# A nanobody against a Clostridium nucleotidyltransferase substrate binding protein

Target sequence: MGKRLGEKVSDFVKALARLDEALKKDITDDIIIDGIIQRFEFTFEQSWKVMKSYLEEQGIIDEEISPRSTIKIAYKHKIIVDGEIWIEMMLDRNRTSHMHDETIGRNIVERIRKSYIAEFNNLKAFLQTY

Starting nanobody, numbered sequentially along the chain: EVQLLESGGGLVQPGGSLRLSCAASGRTFRLYFMAWFRQAPGKERELVSEITLSGNATYADSVKGRFTISRDNSKNTLYLQMNSLKPEDTAVYYCNAIGAEDFGEEDYWGQGTLVTVSS

Predicted complex (target, then binder):
């Protein structure tokens, strides 16, 4: 693992750990919901950038690609388990920067708990055994 | 490259029902969050309902309990079932495939279908 990729893996793992910590808190308080969403946003940003860095190091890509393209290529190369969940994460990440609806926010937190955290952990496991 | 075509609008009495359809072209329909927006005369366009890839739906407070969004990925079609319609629901209704704006993707919009609720 090259030094640049190793740094991005470390950044992603740290971000995921902070998200895990927030998910353990009582979500009756709106401030906790906001904190979880903020940490999800950052974790997703780190995750797709580390995927891109991995694909570059492997020589699979050498061009600028979007998060949507990065996810599709990562799925094709078995770096991630469920490409559709990752696309859903991307769309939720985009929604969180443009929304102020508490109901939408709580629905996103539910999806993080039920689906997204598992996909982040699958990516972490892939990168740590690489 | 998603093209959207709404249908099902019309004139209906208060308390009535309508079902809107939005036909999408393209195999990528299933990879978008889909939404219905509406715009009444003199008002800003507002979100009515949205539905995720996995089928999780959300609704504006003003339509909750009366409207139901659904999608059929095999037919590339989005639906809005509107029950217990009120004069306040009068608007042009737009189908929307939600792009990831923060990642340089644009939304796709239909041309709209008019719903008029009047006696």

All structures and binding outcomes here are computed predictions, and none comes from an experiment.

## The three CDRs and the target's helices

Q: What does F33N do in CDR1, where F33 rests against the target's E88, L91, D92 and R95?

A: Predicted affinity decreases, and the variant cannot be placed reliably. A small polar amide is probably a poor cover for L91 and the nonpolar stems of its neighbours.

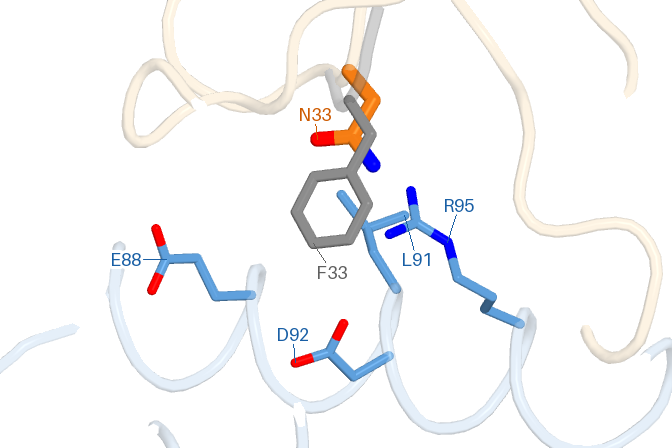
F33N beside target E88, L91, D92 and R95, with the old side chain gray, the new one orange and target residues blue. Only one of the repeated predictions is pictured each time, with dashes for its possible hydrogen bonds; only those that persist from model to model count as bonds in the text.

Q: The binder's R30 forms a salt bridge with target E84, Y32 grazes R68 and L91, and the E101 backbone hydrogen-bonds to N94. How does R30T+Y32R+E101M fare?

A: It brings a large predicted loss and leaves the binding mode uncertain. Threonine cannot form the salt bridge, though any of these mutations could be responsible.

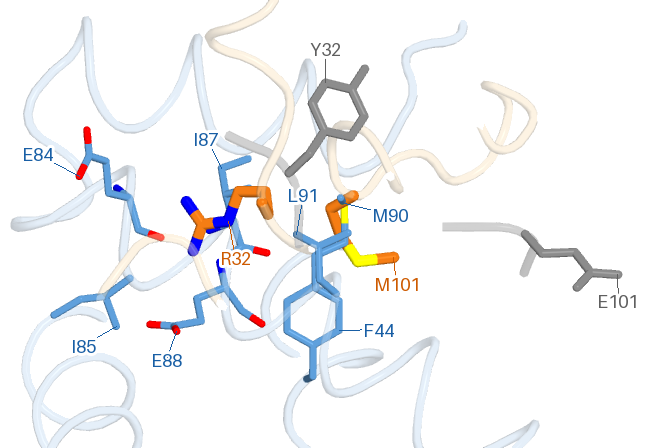
E101M and Y32R overlaid on the earlier pose, near target F44, I87, M90 and L91.

Q: What about F33L+S54T+T58N? Besides F33, it changes CDR2's S54, hydrogen-bonded to target E88, and T58, which brushes N107.

A: It is predicted to be beneficial and becomes the template, the design on which subsequent trials build. L33 makes only light contact. T54 keeps the E88 bond, adds one through its backbone and meets I85, while N58 lies against N107 and hydrogen-bonds to E110 and R111. The binder's E50 also engages N107 and R111. This richer polar network may outweigh the bonds lost at L31 and D102, but no mutation is isolated.

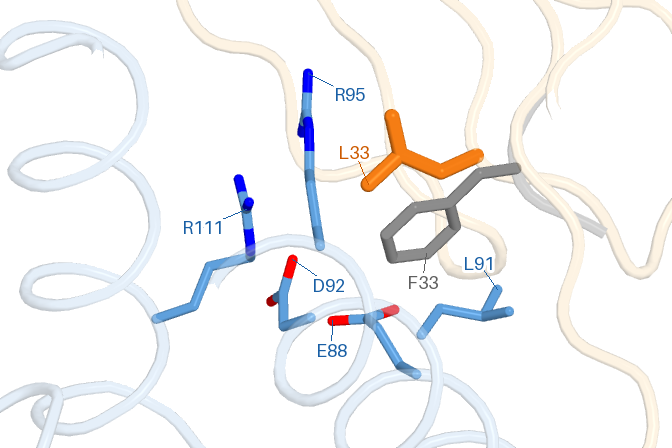
F33L with target E88, L91, D92, R95 and R111.

Q: The binder's L33 skims target L91 and its neighbours, T54 bonds to E88, and CDR3's D102 bonds to S66. What follows from L33V+T54V+D102L?

A: Predicted affinity falls sharply, with no trustworthy complex. Valine at 54 and leucine at 102 roughly preserve shape but remove hydrogen-bonding groups, a plausible cost.

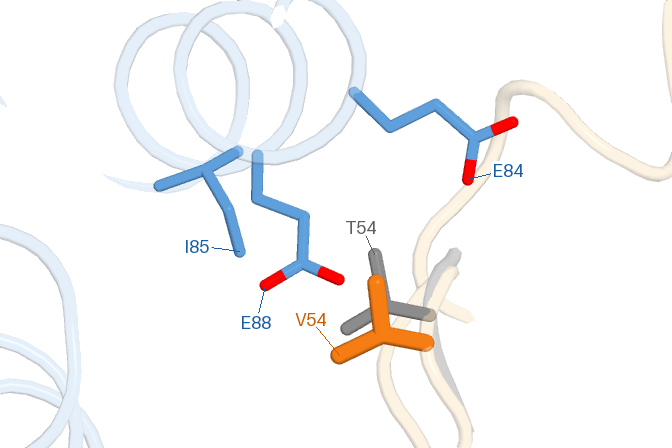
T54V beside target E84, I85 and E88.

Q: How does N56K+I98V+G99N compare, where the binder's N56 lightly meets target R111 and K114, I98 leans on R95, and G99 grazes L91?

A: It is predicted to be strongly deleterious, and its placement is unresolved. Lysine beside positive target residues may be repelled, although the CDR3 mutations could matter too.

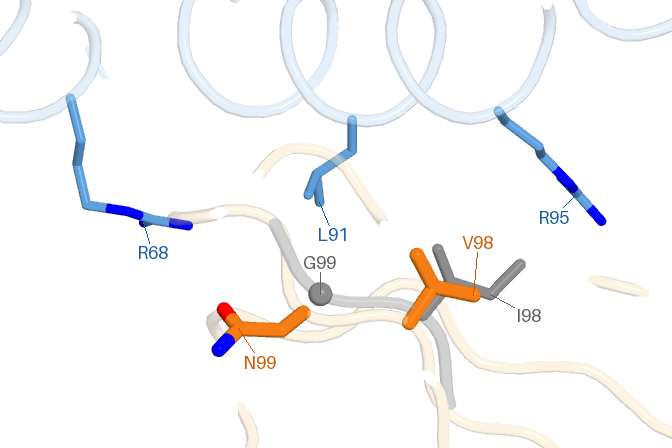
I98V and G99N superimposed on the earlier pose, with target R68, L91 and R95.

## CDR3 and its neighbours around target P67, R68 and L91

Q: The binder's F103 nestles among target F44, P67, M90, R93 and N94, while L33 sits loosely by L91. What does L33V+F103Y do?

A: It is expected to hurt considerably. V33 contacts L91, and Y103 keeps most of the ring's contacts while hydrogen-bonding to target E45. However, the binder's E50 loses N107 and R111, so the local additions may come at CDR2's expense.

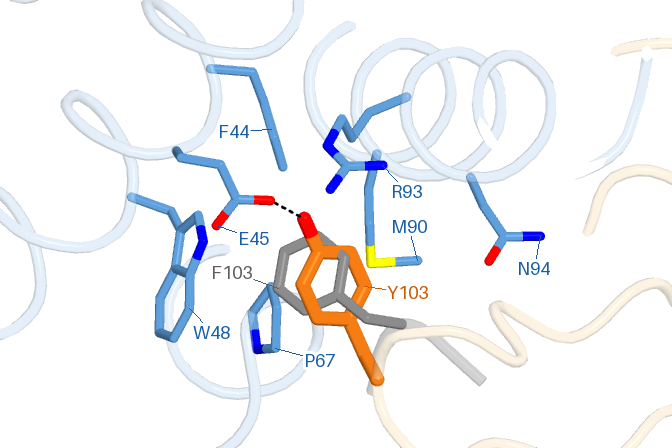
F103Y among target F44, E45, P67, M90 and R93.

Q: And F103I alone, at that same site between target F44, P67 and M90?

A: The result is a large predicted loss. Isoleucine retains only P67, and new backbone bonds from G99 and D102 to target N94 do not compensate. The site seems to prefer phenylalanine's long, flat shape.

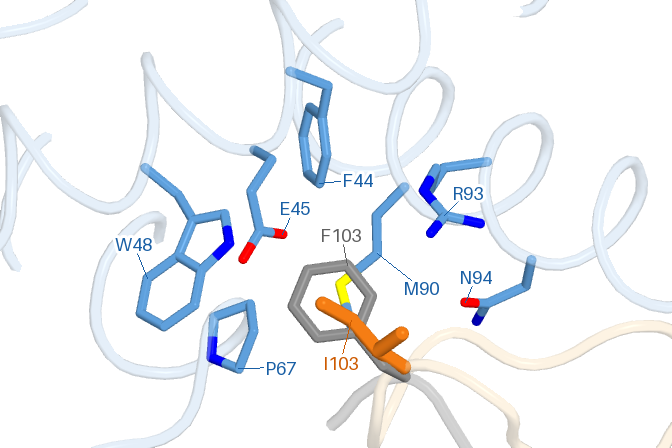
F103I with target F44, P67, M90 and R93.

Q: The binder's E50 pairs with target R95 and R111 and bonds to N107; A100 touches N94 and binds R68 through its backbone. What comes of E50N+A100E?

A: Predicted affinity drops steeply, and no dependable pose emerges. Asparagine gives up the charge that complements the arginines, while glutamate may crowd the space around position 100.

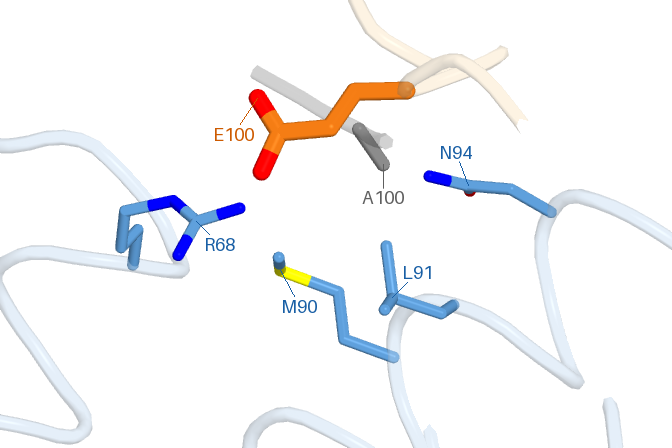
A100E laid onto the earlier pose, near target R68, M90, L91 and N94.

Q: What happens with L31V+L53Y, given that CDR1's L31 brushes target R68 and L91 and CDR2's L53 sits against I87?

A: It is predicted to be deleterious. V31 has no consistent partner, and Y53 contacts E84 and bonds to E88 through its backbone. The binder's Y32 now meets I87 and L91. These exchanges do not clearly explain the outcome.

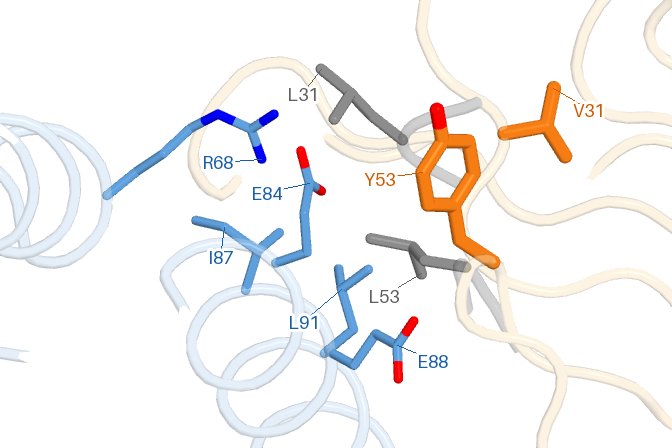
L53Y and L31V with target R68, E84, I87, E88 and L91.

Q: The binder's G99 makes only glancing contact with target L91. What does G99Y change?

A: Predicted affinity increases, and this becomes the template. Y99 lies against target R68 and hydrogen-bonds to it. The binder's L33 and I98 settle onto L91 and D102 bonds to the R68 backbone, although L53 leaves I87 and F103 leaves M90. Tyrosine suits arginine's flat, charged tip, and replacing glycine may also steady the loop.

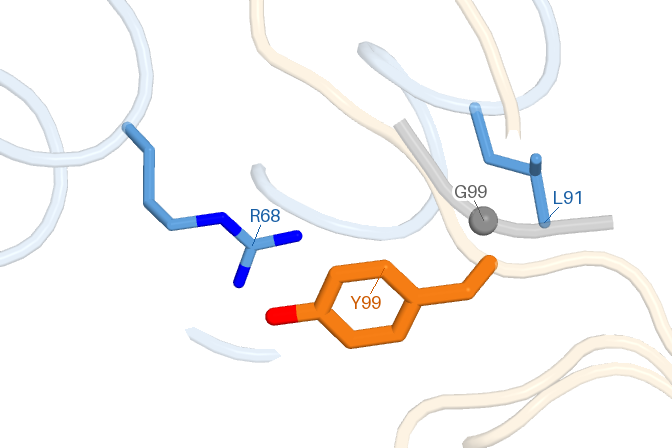
G99Y beside target R68 and L91.

Q: Next door, A100 touches target L91 and bonds to R68 through its backbone. How does A100G fare?

A: It is expected to hurt badly. The R68 bond survives and the binder's E101 gains a salt bridge there, but E101 loses its bond to N94, and neither position 100 nor L33 stays against L91. The methyl group probably provides both nonpolar contact and restraint on the loop.

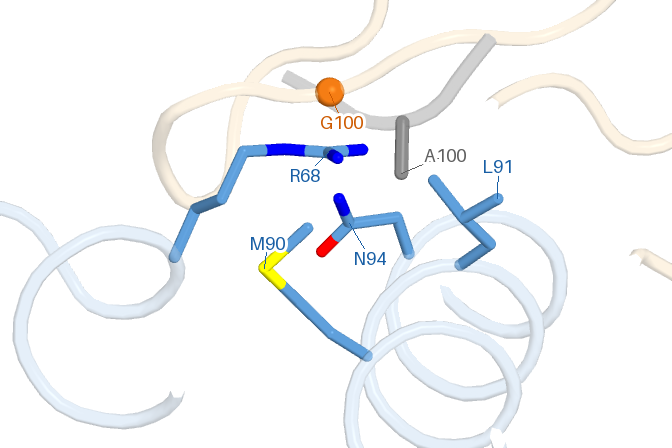
A100G with target R68, M90, L91 and N94.

Q: What about D102P? The binder's D102 touches target P67 and hydrogen-bonds to S66, to the R68 backbone and, through its own backbone, to R93.

A: A large predicted loss follows. Proline makes no lasting contact, and I98, Y99 and A100 lose interactions too. Lacking both a carboxylate and a backbone NH, it likely unsettles this stretch of CDR3.

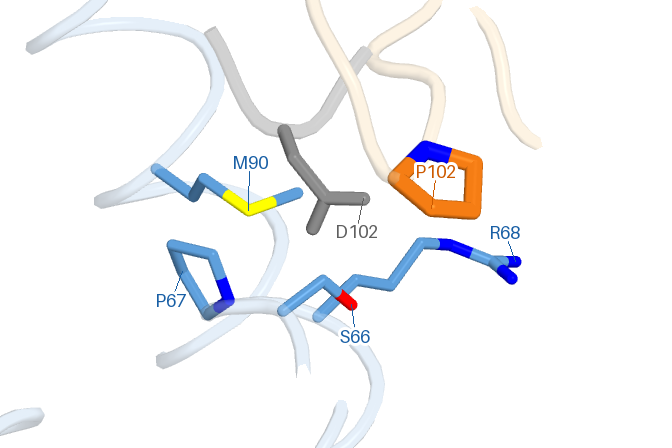
D102P near target S66, P67, R68 and M90.

## CDR2 and CDR3, from target S66 to K114

Q: The binder's L53 rests on target E84 and E88, N58 engages N107, E110 and R111, and the G104 backbone bonds to N94. What does L53F+N58G+G104D do?

A: Predicted affinity decreases, and the binder shifts. F53 and G58 retain only faint contacts and D104 has no stable partner, while Y32 and E105 replace L33 and I98 against target L91. Losing the N58 hydrogen bonds plausibly contributes.

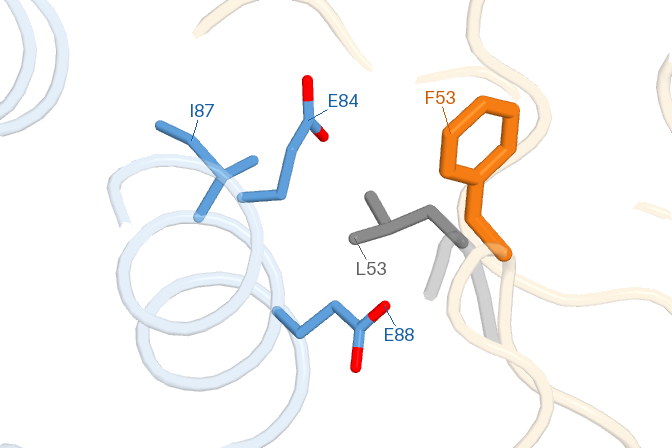
L53F beside target E84, I87 and E88.

Q: How does R30K+T52A compare? The binder's R30 pairs with target E84, and T52 bonds to E88 while touching R111.

A: It is predicted to be highly deleterious, with no credible docked arrangement. Lysine keeps the positive charge, so the missing threonine hydroxyl is a suspect, but the trial cannot separate the mutations.

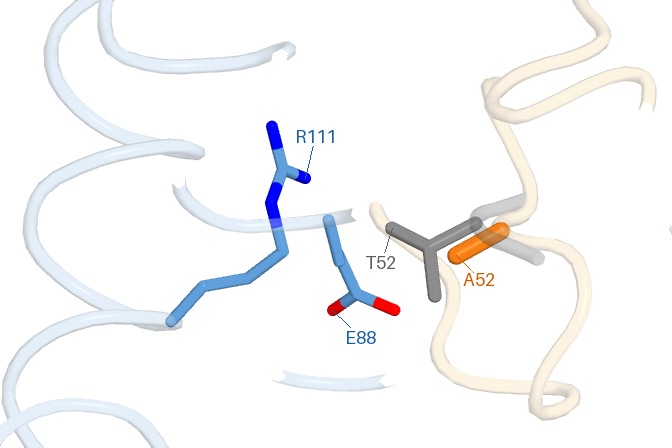
T52A overlaid on the earlier pose, with target E88 and R111.

Q: What does N58R do alone, where the binder's amide bonds to target E110 and R111 beside N107?

A: Predicted affinity falls greatly, and the pose is uncertain. Arginine could in principle pair with E110, but it is probably too long here and brings positive charge close to R111.

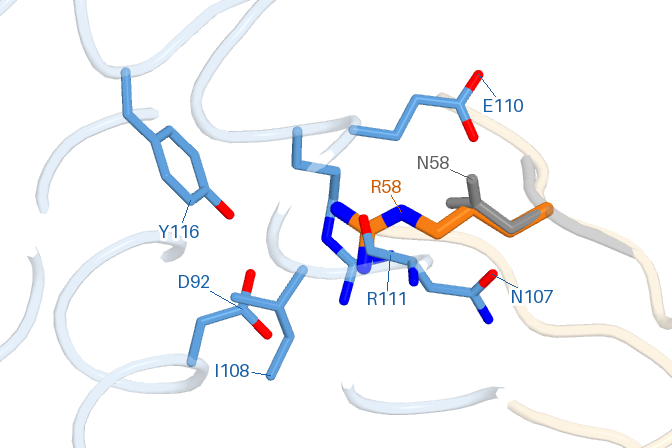
N58R superimposed on the earlier pose, near target N107, E110 and R111.

Q: And D102Y, replacing the aspartate that links CDR3 to target S66, P67, R68 and R93?

A: The prediction is a large loss. Tyrosine merely brushes S66, and the binder's E101 loses its bond to N94. Together with proline, this suggests that the site needs a compact hydrogen-bond acceptor.

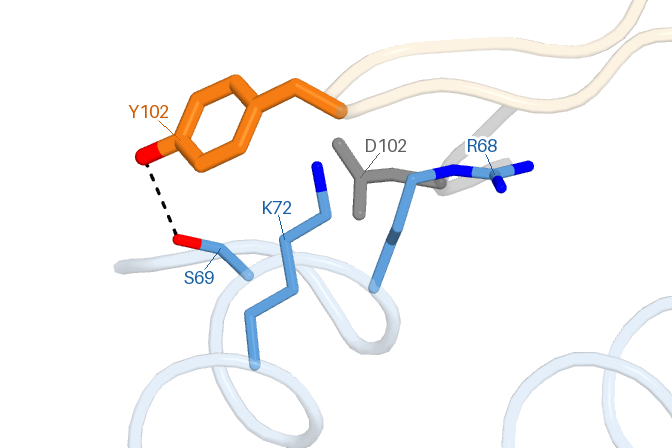
D102Y with the old binder laid onto the new pose, near target R68, S69 and K72.

Q: The binder's L33 lies against target L91 and R95, and N56 against R111. What comes of L33M+N56Y?

A: It is expected to help and becomes the template. M33 keeps the same partners, Y56 spreads across E110, R111 and K114 and hydrogen-bonds to E110, and L53 regains I87. The ring covering these long side chains is a likely benefit, though methionine may share the credit.

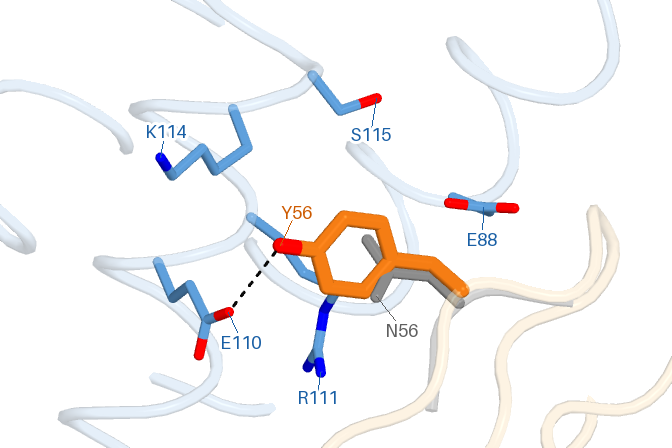
N56Y with target E110, R111 and K114.

Q: What about M33L+A100G+E105L? The binder's M33 contacts target L91 and R95, A100 meets R68 and L91, and E105 skims L91, N94, R95 and H98.

A: Predicted affinity decreases markedly, and the complex cannot be modelled with confidence. A100G was costly alone in an earlier template and may account for much of this.

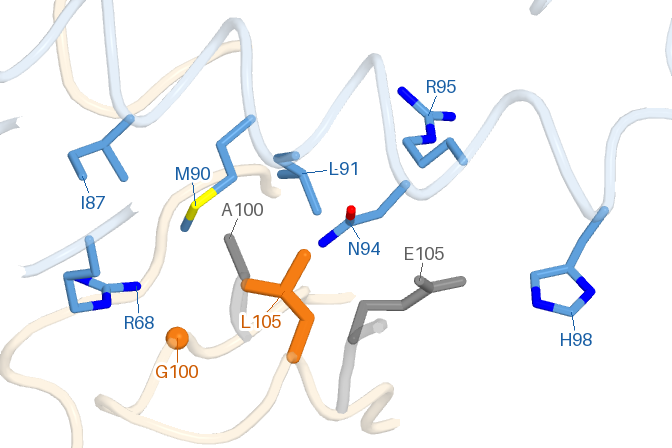
E105L and A100G laid onto the earlier pose, with target R68, L91, N94, R95 and H98.

## The whole interface

The best design carries F33M+S54T+N56Y+T58N+G99Y. It has a confidently modelled interface and a large predicted gain over the starting nanobody.

Its sequence: EVQLLESGGGLVQPGGSLRLSCAASGRTFRLYMMAWFRQAPGKERELVSEITLTGYANYADSVKGRFTISRDNSKNTLYLQMNSLKPEDTAVYYCNAIYAEDFGEEDYWGQGTLVTVSS

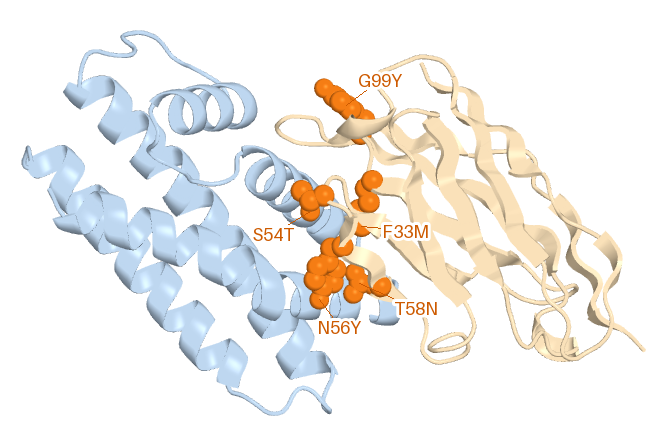
The final complex, with the target pale blue, the binder pale orange and side chains that differ from the start as orange spheres.

The predictions favor a polar network in and around CDR2: an acid at binder position 50 for target R95 and R111, hydroxyls at 52 and 54 for E88, a compact amide at 58 for E110 and R111, and tyrosine at 56 across E110, R111 and K114. The binder's R30 supplies a salt bridge to E84. Target L91 is best covered by a fairly long nonpolar residue at 33, alongside the binder's I98 and A100, while L53 covers I87. Several of these preferences rest on combined mutations.

In CDR3, single mutations support tyrosine at 99, alanine at 100, aspartate at 102 and phenylalanine at 103, with the loop's backbone bonding to target R68, R93 and N94. Y99's direct contact with R68 is not evident in the final model, so it may act partly through loop shape.

The predictions disfavor asparagine at binder position 33, arginine at 58, glycine at 100, proline or tyrosine at 102 and isoleucine at 103. More tentatively, they argue against removing CDR2's hydrogen-bonding groups or adding positive charge beside target R111.